A tryptophan set in a β-strand, with tyrosines and leucines on helical segments close by, marks the site addressed here on the bacterial ribosomal silencing factor RsfS. The binder is an antibody Fv, numbered sequentially along its heavy and light chains. All structures and binding verdicts here come from computation, and none from experiment.

Target: MRENLAEAIQTNQAATEICSSILNSCKDAKGQDLKLLSISEISDVADYFVIVSGRSDRQVQGIANRILEDLAIRGIKPFSLEGLEKGHWVLMDFGDIVVHVFYEPQREYYDLEGLWAKAPRVAL

Starting design: VH: EVQLVESGGGLVKPGGSLKLSCAASGFTISRHFMSWVRQTPEKRLEWVAMINGAVNKAYYPDSVKGRFTISRDNAKNTLYLQMSSLRSEDTAMYYCARHEPSVGMAYWGQGTLVTVSS VL: DIQMTQSPASQSASLGESVTITCLASQTIEDFLAWYQQKPGKSPQLLIYAADSLADGVPSRFSGSGSGTKFSFKISSLQAEDFVSYYCQQDYSRPPTFGGGTKLEIK

Predicted structure:
């Protein structure tokens, strides 16, 4: 599945800016295996998941903190933030976009993104 | 409210088969990892199966591999454990659990007893 | 498989005392260690995850510590309902494995 490009361009510009900021923060923090999933067909609460990994609990925390810091400049904070203290699986809920920052060995051990195997990947 | 209710336990002879059920409510099993954990008469806890709820990918320890099969029915929101070639050492209380990565078995049912005896 | 050696197997104590239970892992499990409480006739209940994080609703008299191979679980100011069984569990490497359990008995 793929969204109509014209409809994607017409989506809420604030949501697009949030998504772009998150993706850039992940790249700047050297996040591994960055993916964008379109989940609107399988979830009523969000349109996209951003999936990224860190090689250590500290890198997971670093990626999450970079996202928080960069969005705070824009006056944006998450509705909820889970898992930051341990850095095993950080979940950051920004409404239309939810970010999952995984500790790489746990991502592999459980095949965590398999939970959303049916969600289309958006080309980056 | 998360609830898990096991059923299907009973008395079976060695070499026999049983299928256990675990009815889930308060969440959708297709979005979670689910496990079966058993407790022997000596009170030892042993993990015996896990399934990724969204895909048909299952995991087993060597002690039950090839004899036990974990599966699910998403329409009924029910987890299963098909046990075959049962042995006396499989006698245990069998619990289903919602298995949370990095956390453990966060929610448990009350268990169903399986007794394997001549 | 990672072996979890839990000690002691049983422990006697009085109300209001503190007790400590230990789990040793046969190789590093980082902090992927959980502690469970099991009352007679009931299923286990998660108390602590990630070595030292309290599960929701768990009283603060319960605590955990450790990383790598050695882990401790402590109950401060024992209450009557605490005299039950406790288990540790690693979930770092498949298969996840449990300690042998500790039965806590009132003196």
């Amino acid at each position: 599945m793929r969204e109509n490009l014209a409809e994607a361009i017409q989506t809420n510009q604030a949501a697009t800016e949030i998504c772009s900021s998150i993706l850039n923060s992940c790249k700047d923090a050297k996040g591994q295996d960055l993916k964008l999933l379109s989940i609107s067909e399988i979830s009523d609460v969000a349109d996209y998941f951003v999936i990224v990994s860190g090689r250590s609990d500290r890198q997971v925390q670093g990626i999450a903190n970079r996202i928080l810091e960069d969005l705070a400049i824009r006056g944006i904070k998450p509705f909820s933030l889970e898992g930051l203290e341990k850095g095993h699986w950080v979940l950051m809920d920004f409404g239309d976009i939810v970010v999952h920052v995984f500790y790489e060995p746990q991502r592999e051990y459980y095949d965590l993104e398999g939970l959303w195997a049916k969600a289309p990947r958006v080309a980056l | 409210e998360v609830q898990l209710v096991e059923s299907g336990g009973g008395l079976v002879k060695p070499g026999g088969s049983l299928k256990l059920s675990c009815a889930a409510s308060g969440f959708t099993i297709s979005r979670h990892f689910m496990s079966w954990v058993r407790q022997t008469p000596e009170k030892r806890l042993e993990w015996v199966a896990m399934i990724n709820g969204a895909v048909n990918k299952a995991y087993y320890p060597d002690s039950v591999k090839g004899r036990f099969t974990i599966s699910r029915d998403n329409a009924k929101n029910t987890l299963y454990l098909q046990m075959s070639s049962l042995r006396s050492e499989d006698t245990a209380m069998y619990y289903c659990a919602r298995h949370e990565p990095s956390v453990g078995m966060a929610y448990w049912g009350q268990g169903t007893l399986v007794t394997v005896s001549s | 498989d990672i072996q979890m050696t839990q000690s002691p197997a049983s422990q006697s104590a009085s109300l209001g005392e503190s007790v400590t239970i230990t789990c040793l892992a046969s190789q590093t499990i980082e902090d992927f260690l959980a502690w469970y409480q099991q009352k007679p006739g009931k299923s286990p209940q998660l108390l602590i995850y990630a070595a030292d994080s309290l599960a929701d609703g768990v009283p603060s008299r319960f605590s955990g510590s450790g990383s790598g191979t050695k882990f401790s679980f402590k109950i401060s100011s024992l209450q009557a309902e605490d005299f039950v069984s406790y288990y540790c569990q690693q979930d770092y490497s498949r298969p996840p494995t449990f300690g042998g359990g500790t039965k806590l008995e009132i003196k």

At the start, heavy F33 and P101 lie against target Y110 and L112, while the light chain meets target K86, H88, Y103 and Y109. Each round is compared with the baseline, the best design so far.

Round 1. What does heavy F33L + light A50T + light D91S do?

Prediction: The design ranks about the same, and the baseline stays. The pose shifts, and heavy L33 in CDR-H1 trades target L115 for W89. Light T50 adds contact with target H88, while light S91 gives up hydrogen bonds to target Y109 and Y110 for one to Q106. Heavy R31 gains a salt bridge to target D93, but CDR-H2 loses contacts, so gains and losses may cancel.

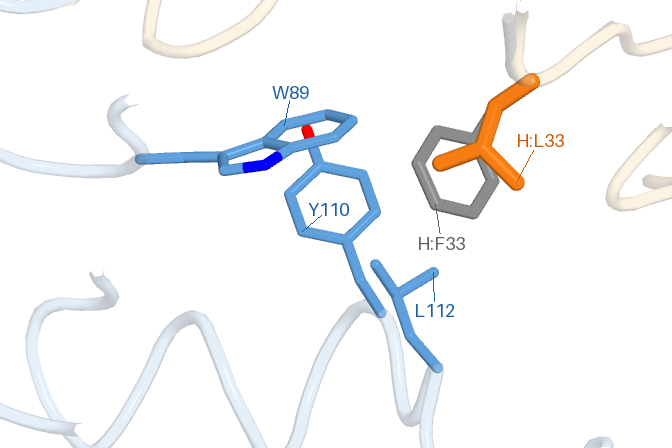
Heavy F33L near target W89, Y110 and L112, with the old binder laid onto the new pose, the old side chain gray, the new one orange and target residues blue. Here and below, any dashes link polar atoms that lie close in one sampled model; the text goes by what most predictions agree on, which may be fewer bonds.

Round 2. How does light D31N fare alone?

Prediction: It ranks worse. This CDR-L1 residue still hydrogen-bonds to target H88, and the bond to target K86 passes from light A50 to S53. Losing a negative charge near a histidine and a lysine may be the cost in this pose.

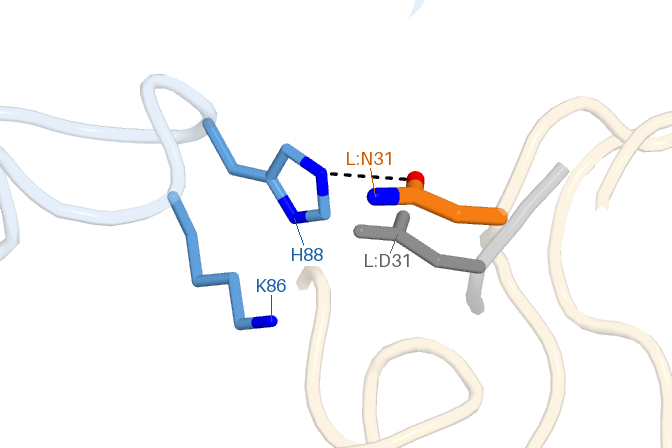
Light D31N with target K86 and H88.

Round 3. What follows from heavy A54M?

Prediction: Predicted affinity decreases sharply. The alanine in CDR-H2 rests against target L115, whereas the variant cannot be placed reliably. Methionine may fit poorly in this pose, but there are no dependable contacts to confirm that.

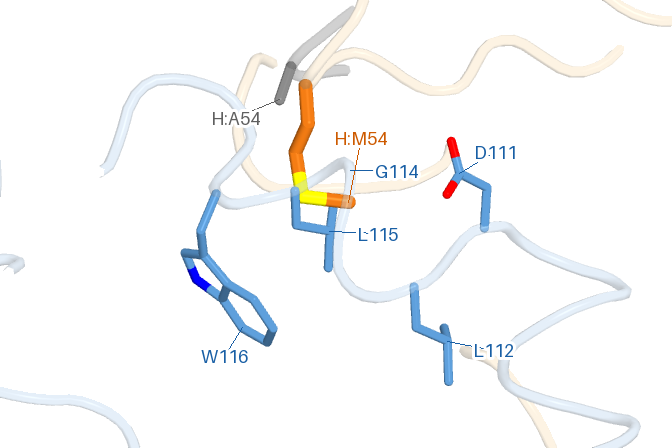
Heavy A54M laid onto the earlier design's pose, near target D111, L112, L115 and W116.

Round 4. What about light D31S + Y92L + S93T?

Prediction: The combination is computed to be unfavorable. Light S31 keeps the bond to target H88, and light T93, like the serine, only grazes target Y109. Light L92 in CDR-L3 gains contact with target Y103 and a backbone hydrogen bond to Q106, but heavy P101 loses target L112. The charge at light 31 is again gone, though no single replacement can be blamed.

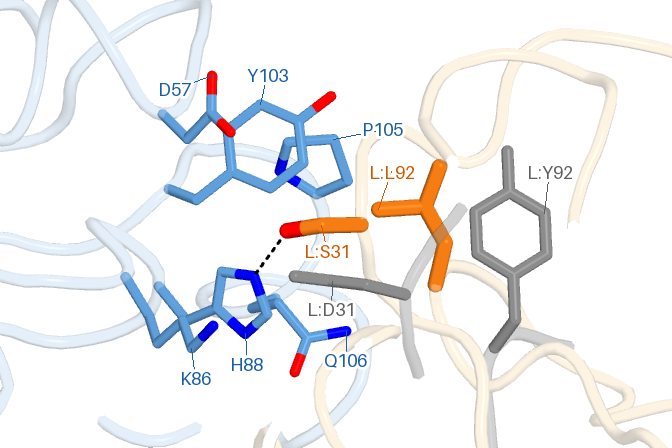
Light Y92L and D31S with target residues including H88, Y103, P105 and Q106.

Round 5. How does heavy P101R compare?

Prediction: It is predicted to diminish binding. The proline in CDR-H3 nestles against target W89, Y110 and L112, and with arginine the pose becomes uncertain. A long, charged side chain probably suits this hydrophobic patch less than a compact ring that also stiffens the loop.

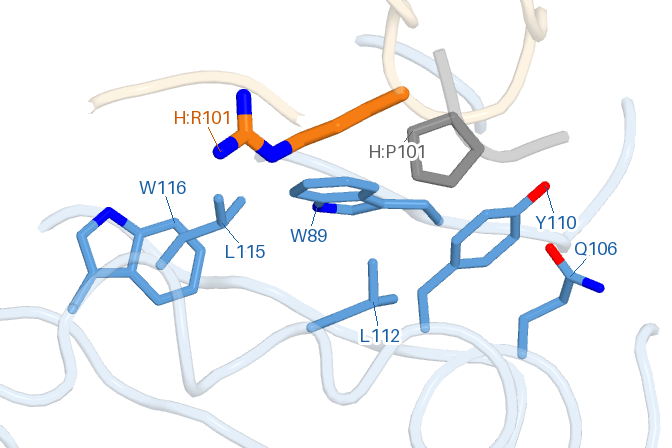
Heavy P101R laid onto the earlier design's pose, near target residues including W89, Y110 and L112.

Round 6. What is the effect of light E30D + R94S?

Prediction: The pair ranks far worse. In the baseline, light E30 hydrogen-bonds to target Y103, and light R94 lies along target Y109 and bonds to its backbone. The variant has no trustworthy pose. Serine is unlikely to match arginine's reach, but the two shortenings are not tested separately.

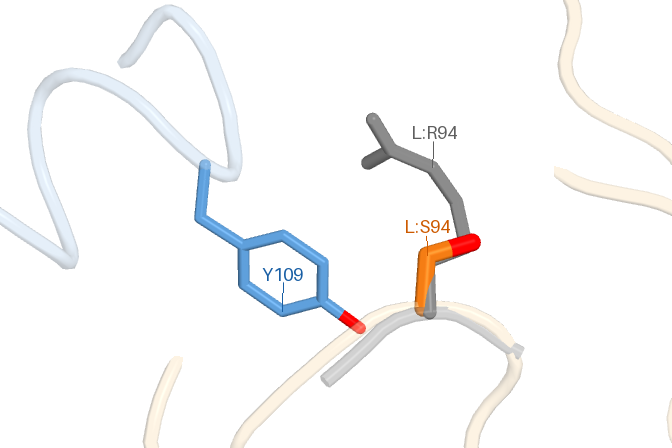
Light R94S laid onto the earlier design's pose, beside target Y109.

Round 7. What happens with light D31N + D91S?

Prediction: Predicted affinity increases, and this becomes the baseline. Light N31 keeps the bond to target H88. Light S91 in CDR-L3 drops the aspartate's bonds to target Y109 and Y110, instead touching Y109 and bonding through its backbone to Q106. The pose shifts: heavy F33 reaches target W89, heavy R31 pairs with target D93, and heavy A54 leaves target L115 for a backbone bond to S43.

Since D31N alone ranks worse, D91S makes the difference in this pair. Round 1 shows a similar rearrangement without a gain, which suggests that serine permits the new pose while its value depends on the other residues.

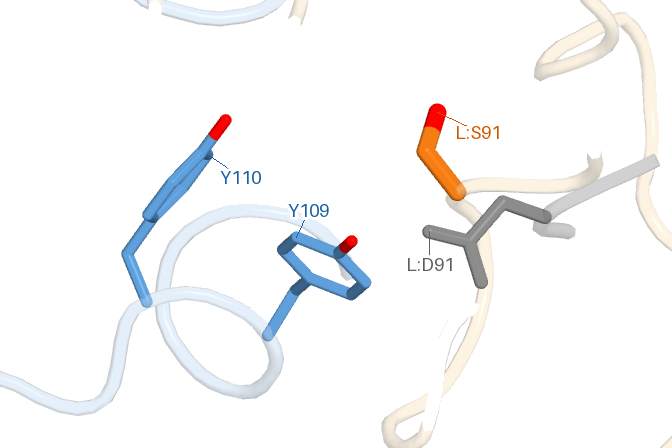
Light D91S with target Y109 and Y110.

Round 8. Where does heavy N52F + heavy A54F + light E30D lead?

Prediction: It ranks better, and all three replacements carry forward. Heavy F52 lies against target L112 and L115, where asparagine only brushed L112. Heavy F54 keeps the bond to target S43 and extends its contact from F49 to V45, L91, D93 and V98. Light D30 still bonds to target Y103.

Covering hydrophobic surface with aromatic rings is the likely benefit, though the credit is shared. Heavy 54 now faces a different patch than in round 3, which may explain why a large residue is accepted.

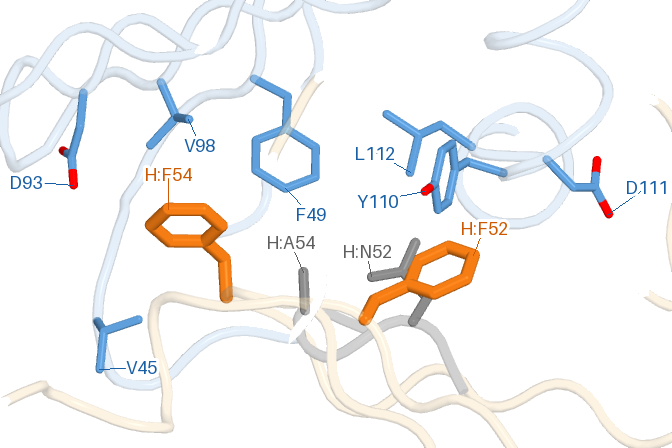
Heavy A54F and N52F with target residues including V45, F49, D93, V98 and L112.

Round 9. What does heavy M105F do?

Prediction: The ranking is essentially unchanged, so methionine stays. Neither side chain at this CDR-H3 position makes lasting contact with the target, which probably explains the indifference. Heavy F33 loses target L112 at no evident cost.

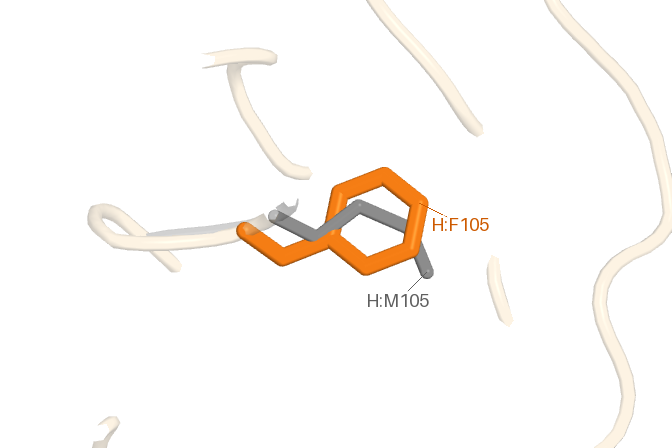
Heavy M105F, with no target residue close enough to be drawn.

Round 10. How does heavy S30P + heavy G53W + light S91R fare?

Prediction: It is computed to be strongly unfavorable. Heavy P30 settles against target V45, and light R91 adds hydrogen bonds to target H88 and Q106. Heavy W53, however, finds no stable partner, where glycine skimmed target F49. Its neighbor F54 loses the bond to target S43 and contact with D93 and V98. The added bulk may dislodge CDR-H2, outweighing the new bonds, but any of the three could contribute.

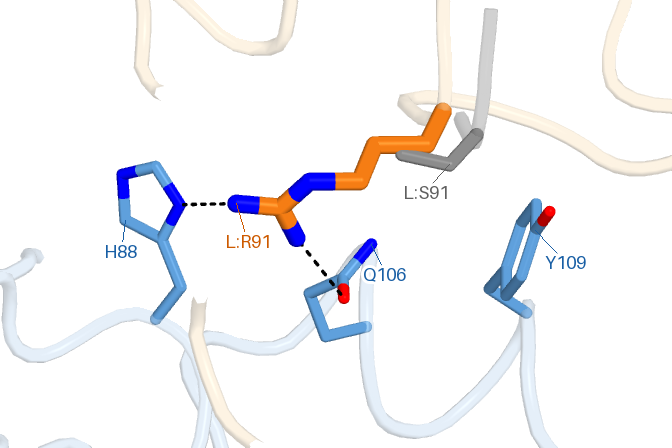
Light S91R with target H88, Q106 and Y109.

Round 11. What comes of light Y92G?

Prediction: This replacement is predicted to boost binding and joins the baseline. The tyrosine leans on target P105, whereas glycine merely skirts target Y109. The contacts do not explain the gain. Less crowding or a freer CDR-L3 backbone is a possibility.

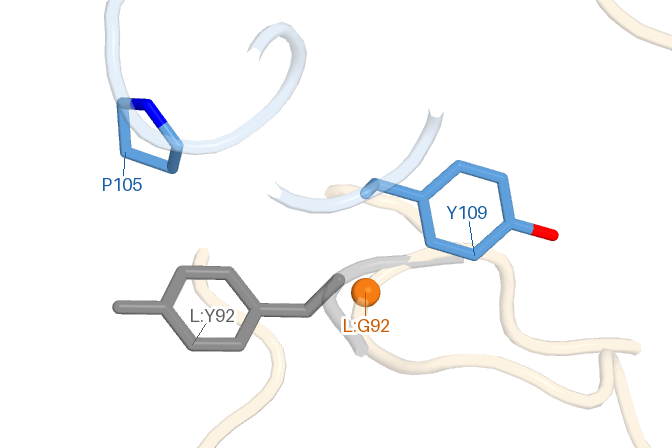
Light Y92G with target P105 and Y109.

Round 12. What about heavy V55P + heavy S102I + light S93L?

Prediction: The design ranks far worse. In the baseline, heavy V55 touches target I39 and I42, heavy S102 hydrogen-bonds to the backbone of target G83, H88 and W89, and light S93 is marginal to the interface. No reliable pose emerges for the variant. Isoleucine lacks the serine's hydroxyl and proline could distort CDR-H2, so either might be responsible.

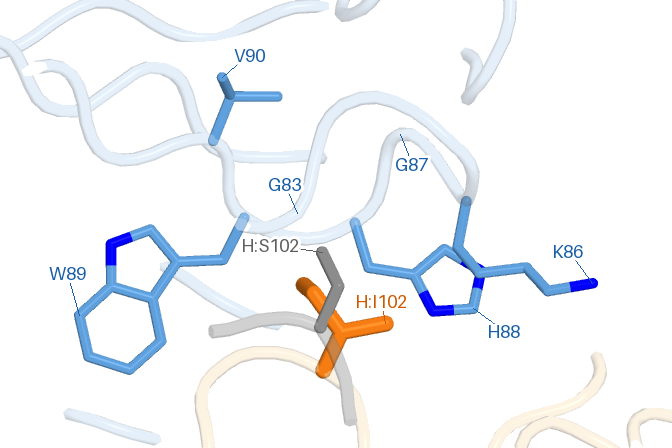
Heavy S102I with target residues including G83, K86, H88 and W89.

Round 13. What results from heavy E100V + heavy S102G + light G92M?

Prediction: Predicted affinity decreases steeply. Heavy V100 removes a negative charge close to target E82, which now forms a salt bridge with heavy R98. Light M92 restores contact with target P105. Heavy G102, though, loses the serine's hydrogen bonds and hardly reaches the target. That loss is the likeliest cause and fits round 12, although heavy 102 is never changed alone.

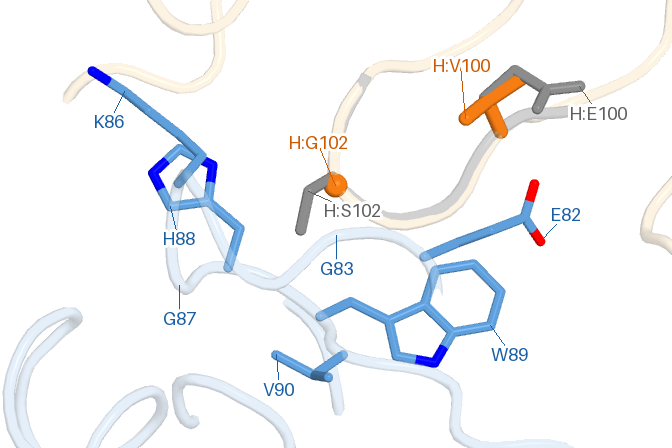
Heavy S102G and E100V with target residues including E82, G83, H88 and W89.

Round 14. How does heavy F33L + F52L + E100G compare?

Prediction: It ranks worse. Heavy L33 keeps target W89 and Y110 but loses L112, and heavy L52 keeps target L112 but loses L115. Heavy G100 makes no lasting contact, and heavy R98 again pairs with target E82. The leucines seem to cover less hydrophobic surface than the rings, and glycine may also loosen CDR-H3.

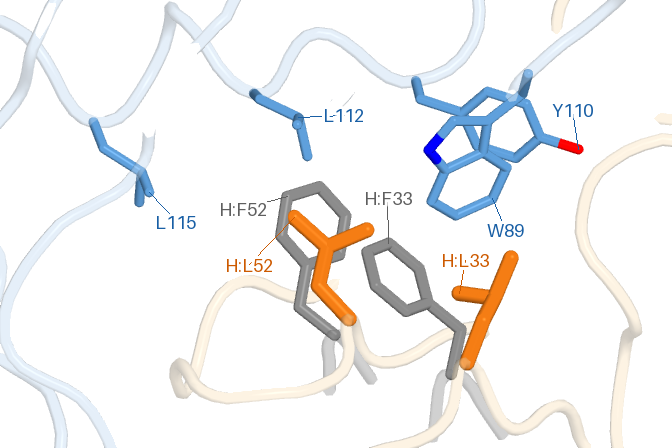
Heavy F33L and F52L with target W89, Y110, L112 and L115.

The best design overall is the baseline from round 11, carrying heavy N52F + A54F and light E30D + D31N + D91S + Y92G. It ranks far better than the start, and its predicted interface is confident.

Final design: VH: EVQLVESGGGLVKPGGSLKLSCAASGFTISRHFMSWVRQTPEKRLEWVAMIFGFVNKAYYPDSVKGRFTISRDNAKNTLYLQMSSLRSEDTAMYYCARHEPSVGMAYWGQGTLVTVSS VL: DIQMTQSPASQSASLGESVTITCLASQTIDNFLAWYQQKPGKSPQLLIYAADSLADGVPSRFSGSGSGTKFSFKISSLQAEDFVSYYCQQSGSRPPTFGGGTKLEIK

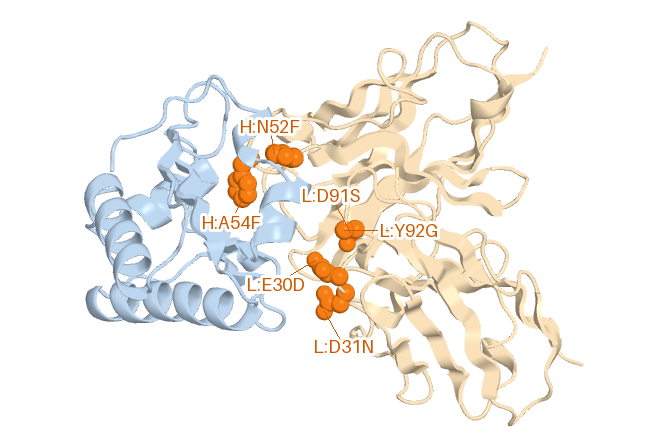
The final complex, with the target pale blue, the binder pale orange and side chains that differ from the start as orange spheres.

For this target, the predictions favor broad hydrophobic coverage from the heavy chain. Phenylalanines at heavy 33 and 52 span target W89, Y110, L112 and L115, another at heavy 54 covers target V45, F49, L91 and V98, and a compact proline at heavy 101 meets target W89. Around this core they favor polar anchors: heavy S102 against the backbone of target G83, H88 and W89, heavy R31 with target D93, light D52 with target K86, and light R94 along target Y109. Small residues suit light 91 and 92.

The predictions disfavor arginine at heavy 101 and, on evidence from combined replacements, bulk at heavy 53, leucines in place of the phenylalanines at heavy 33 and 52, and removal of heavy S102 or light R94. Added hydrogen bonds or relieved charge repulsion do not rescue the variants that also give up these main contacts.